Swapping side chains on a minibinder for a thioredoxin domain

A serine near the end of a target helix sits at the heart of this site, with hydrophobic side chains beside it and glutamates around the rim. The target is a thioredoxin domain-containing protein from Lactobacillales, and the binder is a 68-residue minibinder.

Target sequence: MEKNNENGMLIPQTLEEFASLVETGTHVFYFTADWCGDCVYLKPHLADIVATFPKIDFVEINRDKFIEACESMQIFGIPSLVIVRDGQEVARFVDKNRKTKGEVLSFLHTYL

Starting binder: MKKERQIRRYRLDLRILLSRVKSGKPPEKYTIRGPDGKIIEISARFKSKKDKRKLIRKLKKLDKALSQ

Backbone model:
């Protein structure tokens, strides 16, 4: 099934697993890539961000490994976040800008 | 193998579009890779709650047909 990364985020292995996470439960999808300096900037803070919301399952989507998920979600900038609750998108923080820990926490506190 | 992947991708696109339509903030247009692999552009605009419900039912019906 899913694997967890070093920050405790789920990593879906198939399109079916990704779709299932969209359809049920409350998930924060974190979109990243291997070739992303802005993602490296946020990376040291991911564990703290995840720990702030212990009832929420965070999901990592790597564009380089899972381009179909990014295309389907229309993710055109990274890092980006999308919150989905029981098959309904709640909010998204999608753009090409670098994002700070504070900005990400503010977004998550607003919509979670 | 390739057809199975195309169907799985189509179902994903339908579910994502459905999630955004339900949010009330769908994109003006959405690109779906169809079950034959061809690109389909869909206008997800709706003017009323009635049209929104009709679109939701249509998308759910299409997805269910592919689940067997």
């Amino acid at each position: 099934m899913e694997k967890n990364n070093e920050n405790g985020m789920l990593i879906p292995q198939t399109l079916e697993e990704f779709a299932s996470l969209v359809e049920t439960g409350t998930h924060v999808f974190y979109f990243t890539a291997d070739w992303c300096g802005d993602c490296v900037y946020l990376k040291p803070h991911l564990a703290d961000i995840v720990a702030t919301f212990p009832k929420i399952d965070f999901v990592e989507i790597n564009r380089d490994k899972f381009i179909e998920a990014c295309e389907s979600m229309q993710i055109f900038g990274i890092p980006s976040l999308v919150i989905v609750r029981d098959g309904q998108e709640v909010a998204r923080f999608v753009d090409k800008n670098r994002k700070t820990k504070g900005e990400v926490l503010s977004f998550l506190h607003t919509y979670l | 193998m390739k057809k199975e992947r195309q169907i799985r991708r189509y179902r994903l696109d339908l579910r994502i579009l459905l999630s955004r339509v339900k949010s009330g903030k769908p994109p003006e247009k959405y690109t779906i890779r169809g079950p034959d692999g061809k690109i389909i552009e869909i206008s997800a605009r709706f003017k009323s709650k009635k049209d929104k419900r009709k679109l939701i039912r249509k998308l759910k019906k299409l997805d269910k047909a592919l689940s067997q």

All structures and outcomes here are computed rather than measured, so real binding may differ.

The binder starts with its first helix across the site. Its L12, D13 and I16 meet that serine, the target's S72, as does Y30 from its first strand. Each round alters the template, meaning the best design so far, and is compared with it.

1. The first helix takes R8Q/L18K. The binder's R8 forms a salt bridge with the target's E16, while L18 has no lasting target contact. What follows is a large enhancement in predicted binding. Q8 hydrogen-bonds to the target's E16 and rests against its L15, which the binder's R5 now also reaches. K18 gains a salt bridge to the target's E23. A new charge pair on this acidic rim plausibly helps, though the swaps share the credit. Both enter the template.

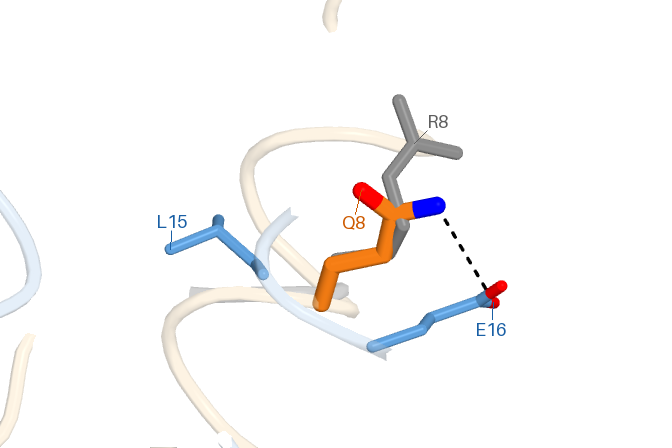
R8Q beside the target's L15 and E16, with the old side chain gray, the new one orange and target residues blue. Only one of the repeated predictions is pictured each time, with dashes for its possible hydrogen bonds; the description keeps to bonds found in a majority of the models.

2. Next comes I16V/K22R. The binder's I16 sits against the target's V22, S72 and M73, and its K22 against the target's Q88. In the model, this variant looks like a better binder than the template. V16 keeps the same neighbors, while R22 adds hydrogen bonds to the backbone of the target's D86 and G87 and a backbone hydrogen bond with Q88. The binder's Q8 slips off the target's E16. Arginine's forked tip suits exposed backbone oxygens, which may explain the gain, though neither swap is tested alone. Both are kept.

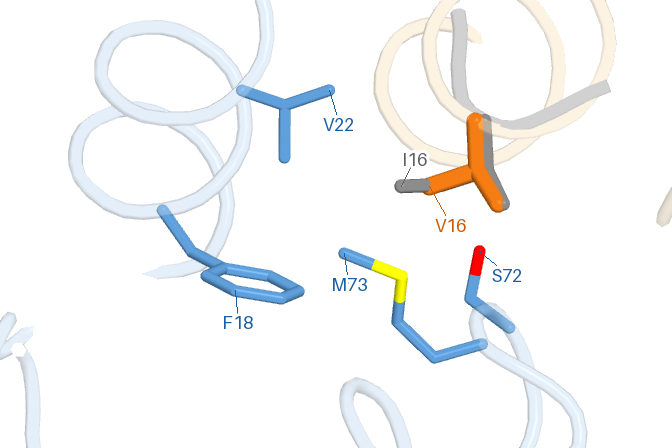
I16V among the target's F18, V22, S72 and M73.

3. R5D/R9E reverses two binder charges. R5 touches the target's L15 and pairs with E68, while R9 lies along E68 and pairs with E71. With these swaps included, the binder is expected to underperform the template by far. The model no longer places it reliably, probably because acids now face acids where salt bridges stood. The template stays.

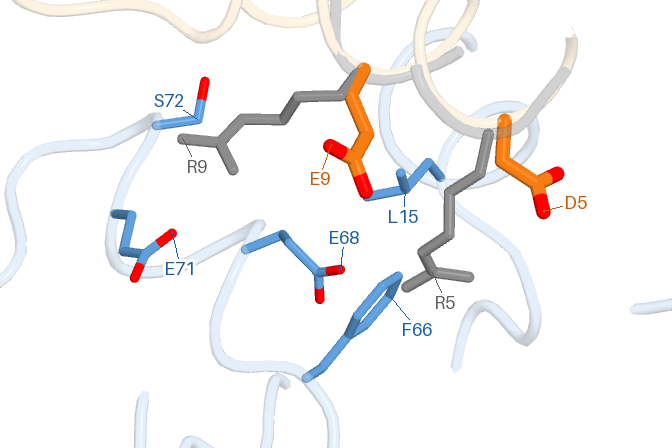
R5D/R9E laid onto the template's pose, near the target's L15, E68 and E71.

4. R15N/R22N shortens two binder arginines. R15 lies against the target's A19 and E23, hydrogen-bonding to the A19 backbone, and R22 holds the target's D86 to Q88 stretch. Against the template, predicted binding is judged far worse. No dependable docking emerges. Asparagine is polar but probably lacks the reach and charge needed at one or both positions.

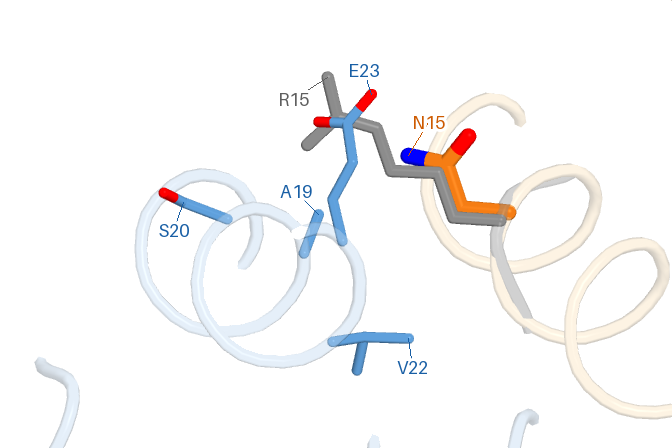
R15N near the target's A19, S20, V22 and E23.

5. Variant R9T/V16F changes the binder arginine paired with the target's E71 and the valine nestled against the target's V22, S72 and M73. Computed affinity drops sharply relative to the template. The binder's position becomes uncertain. Threonine cannot form the salt bridge, and phenylalanine may crowd a space that suits valine or isoleucine; either could be responsible.

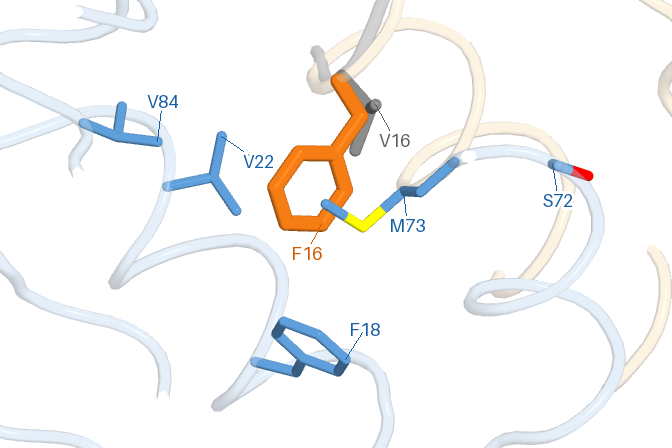
V16F among the target's F18, V22, S72, M73 and V84.

6. K29S/Y30T moves to the binder's first strand. K29 has a backbone hydrogen bond with the target's Q74, and Y30 hydrogen-bonds to S72 while covering S72 and Q74. This variant is predicted to be a much weaker binder than the template. S29 makes no lasting contact, T30 only grazes Q74, and the binder's R22 loses its backbone bond with the target's Q88. Threonine seems too short to stand in for tyrosine, although K29S may contribute.

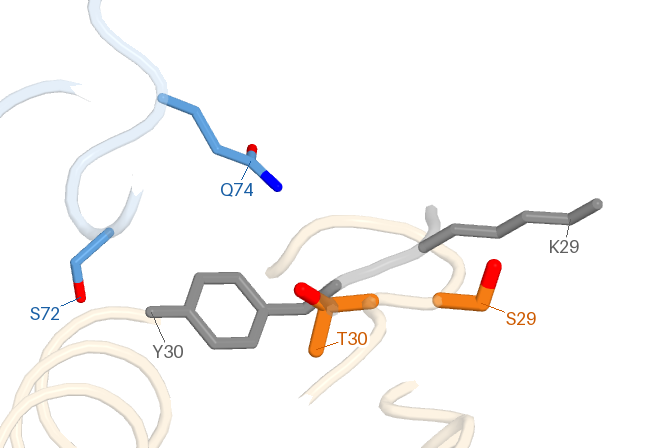
K29S/Y30T beside the target's S72 and Q74.

7. The binder is changed by Q8I/Y30A. Its Q8 rests against the target's L15, and its Y30 against the target's S72 and Q74. The modelled result is a severe impairment of binding, with no well-defined complex. Alanine removes both the ring and the hydroxyl, which fits the previous round, but the isoleucine cannot be cleared of blame.

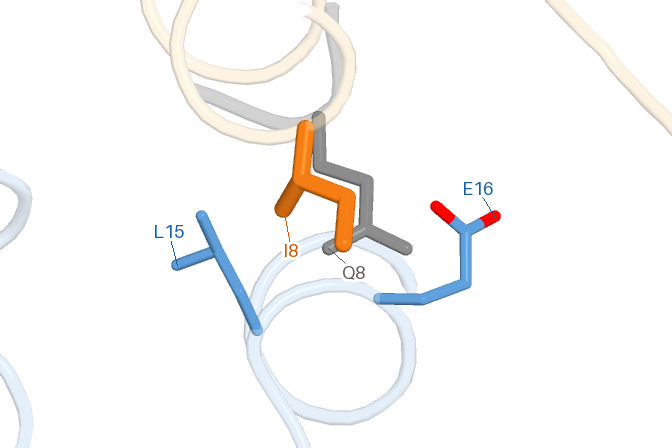
Q8I next to the target's L15 and E16.

8. Q8L/R20V makes two binder positions hydrophobic. Q8 touches the target's L15, while R20 hydrogen-bonds to the target's Q74 and bridges to E89, close to the like-charged R92. The variant looks far worse than the template in the prediction. Its placement is unresolved. Valine can make neither of R20's polar bonds, a likely cost, though leucine's share is unknown.

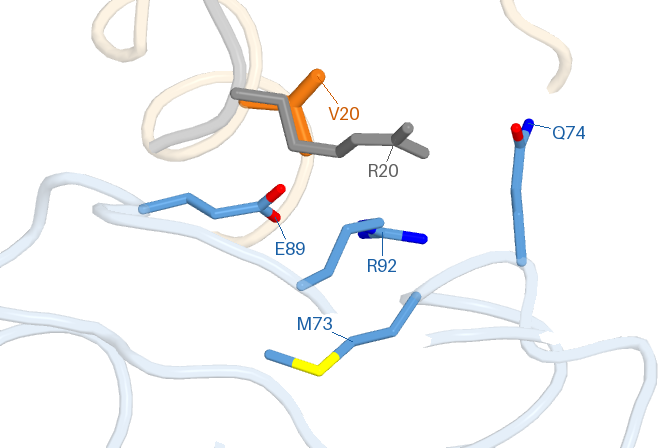
R20V near the target's M73, Q74, E89 and R92.

9. K18Q neutralizes the binder lysine that pairs with the target's E23. As long as it is included, the binder is expected to underperform the template. Q18 merely brushes the target's G87, the salt bridge disappears, and the binder's R22 loses backbone bonds with the target's D86 and Q88. This lone swap suggests that positive charge matters here, and that lysine may also help seat R22.

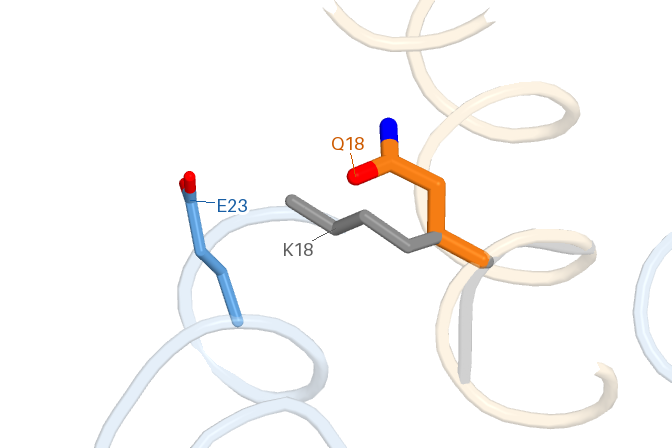
K18Q beside the target's E23.

10. I42F alters a residue in the binder's second strand that makes no regular target contact. Predicted binding is judged about equivalent to the template's. F42 also stays clear of the target. Elsewhere, the binder's Q8 regains the target's E16, while R22 loses its backbone bond with the target's Q88. The ring apparently has little to offer this far out, and the template keeps isoleucine.

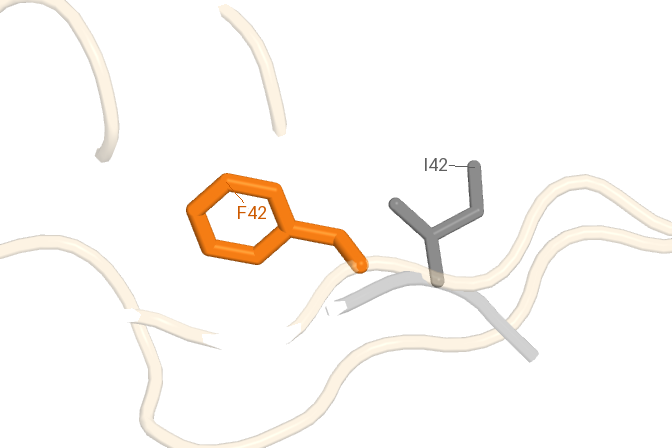
I42F, with no target residue close enough to be drawn.

11. Variant V16Y/R22Y puts tyrosines on the binder's helix, where V16 meets the target's V22, S72 and M73 and R22 meets its D86, G87 and Q88. Predicted affinity falls far below the template's. The model cannot settle on a bound arrangement. As in round 5, a ring at binder position 16 may be too bulky, but losing arginine's hydrogen bonds is also a plausible cause.

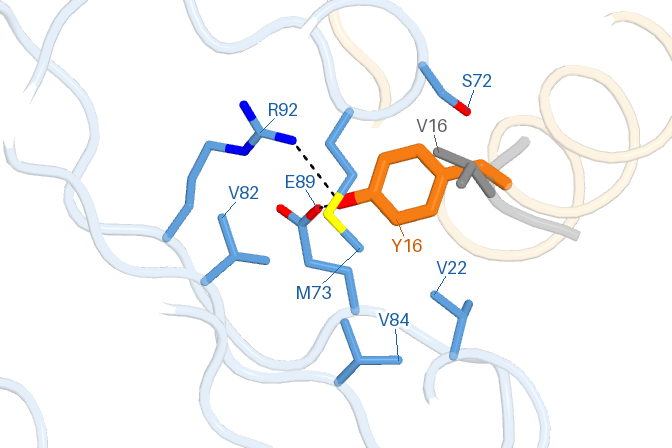
V16Y surrounded by target residues including V22, S72, M73 and V84.

12. Q8R/R22E restores the binder's original arginine beside the target's L15 and puts an acid where R22 bonds to the target's D86 to Q88 stretch. This variant is computed to be a much weaker binder than the template, and it finds no convincing position. The starting design docks with R8, so suspicion falls on glutamate, whose side chain cannot donate hydrogen bonds to backbone oxygens and may be repelled by the target's D86.

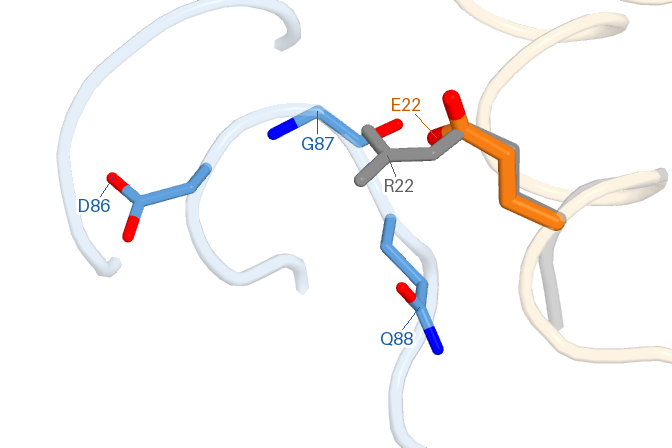
R22E laid onto the template's pose, beside the target's D86, G87 and Q88.

13. S43A removes a hydroxyl from the binder's second strand, at a position with no sustained target contact. What follows for predicted binding is enhancement. A43 does not engage the target either. The binder's R20 now leans against the target's R92, and its K29 loses the backbone bond with the target's Q74. These shifts do not explain the gain, which may come through the binder's own fold. The swap joins the template.

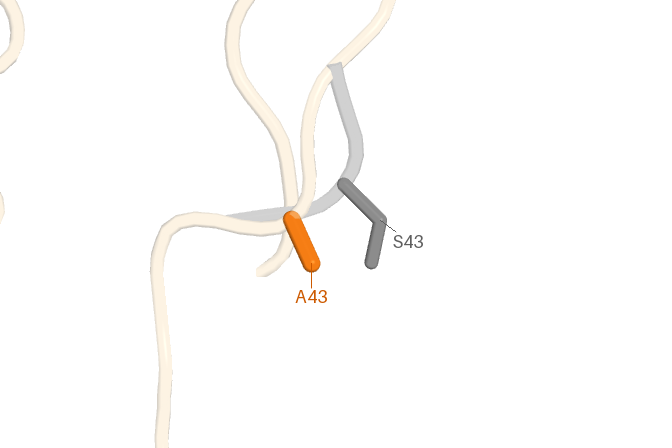
S43A, with no target residue near enough to appear.

14. D13Y/P27I replaces the binder aspartate that hydrogen-bonds to the target's S72 and a loop proline that skims the target's Q74. The modelled variant looks like a far worse binder than the template. No trustworthy complex results. Tyrosine may be too large for the spot beside S72, or losing proline may loosen the binder's loop.

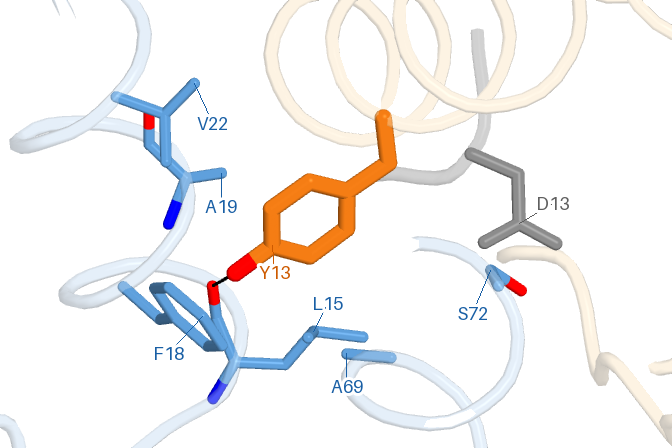
D13Y near target residues including F18, A19, A69 and S72.

15. R15Y changes a binder arginine that lies against the target's A19 and E23, bonding to the A19 backbone and now forming a salt bridge with E23. With this swap, the binder is expected to fall well short of the template. Its docking becomes unreliable. Tyrosine, like asparagine in round 4, lacks a flexible, positively charged arm, and here the loss traces to this position alone.

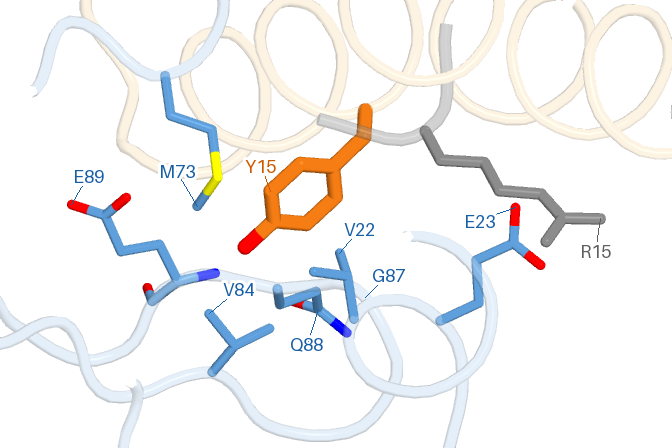
R15Y near target residues including V22, E23, G87 and Q88.

16. R20E reverses the charge of the binder residue that bonds to the target's Q74 and E89 and leans against its R92. Computed binding is judged far worse than the template's, and the model cannot place the binder with assurance. Glutamate might seem a natural partner for R92, but it would also face E89. Keeping that salt bridge appears to matter more than relieving the like-charge contact, which fits round 8 too.

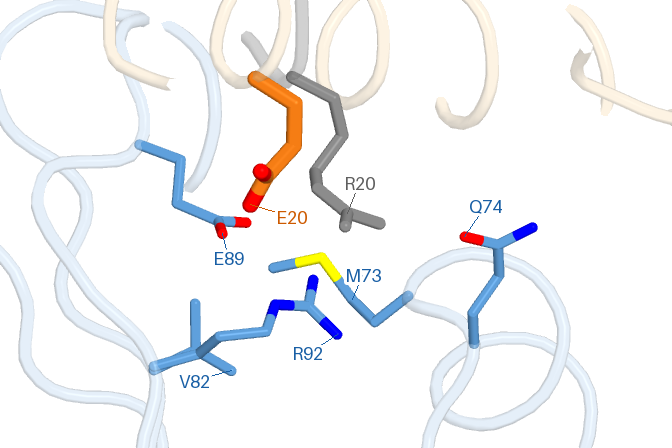
R20E laid onto the template's pose, near the target's Q74, E89 and R92.

17. Variant K29L/Y30K changes the binder's first strand, where K29 only just reaches the target's Q74 and Y30 engages both S72 and Q74. Predicted affinity is greatly decreased relative to the template. The bound arrangement is left in doubt. Lysine has length but no flat ring to cover these residues, so losing tyrosine is the likelier cause, though it is never replaced alone.

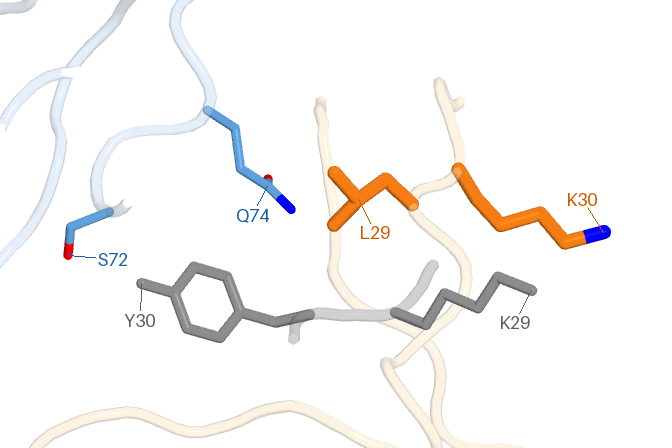
K29L/Y30K laid onto the template's pose, beside the target's S72 and Q74.

The best design overall comes from round 13 and carries R8Q/I16V/L18K/K22R/S43A. It is predicted to bind far better than the starting design, with a confidently modelled interface.

Final binder: MKKERQIQRYRLDLRVLKSRVRSGKPPEKYTIRGPDGKIIEIAARFKSKKDKRKLIRKLKKLDKALSQ

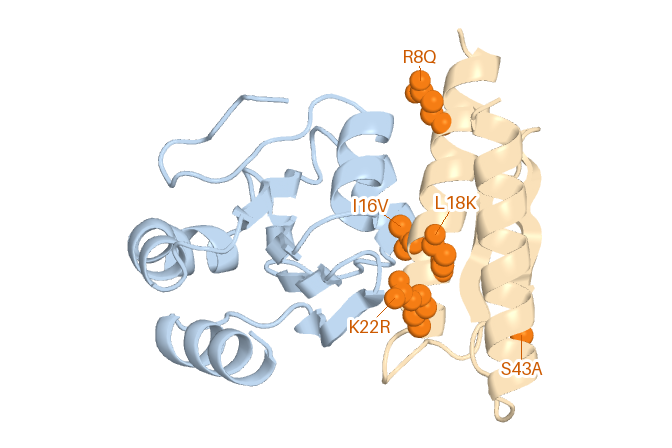
The final complex, with the target pale blue, the binder pale orange and the side chains that differ from the start as orange spheres.

For this target, the predictions favor a helix with a compact hydrophobic center and long, positive side chains around it. In the center, the binder's L12 meets the target's F18, A19 and S72, and its V16 meets S72 and M73. The binder's D13 and Y30 supply hydrogen bonds to the target's S72, with the tyrosine also covering Q74.

On the rim, single swaps support the binder's R15 and K18 facing the target's E23, and its R20 facing E89. Paired swaps point less directly to R5 and R9 facing the target's E68 and E71, and to R22 at the target's D86 to Q88 backbone. Glutamine at binder position 8 fits beside the target's L15, and alanine at 43 is favored without any direct contact.

The predictions discourage acids or neutral side chains in place of these positive residues. With less certainty, since those swaps come in pairs, they also discourage rings at binder positions 13 and 16 and giving up the tyrosine at 30.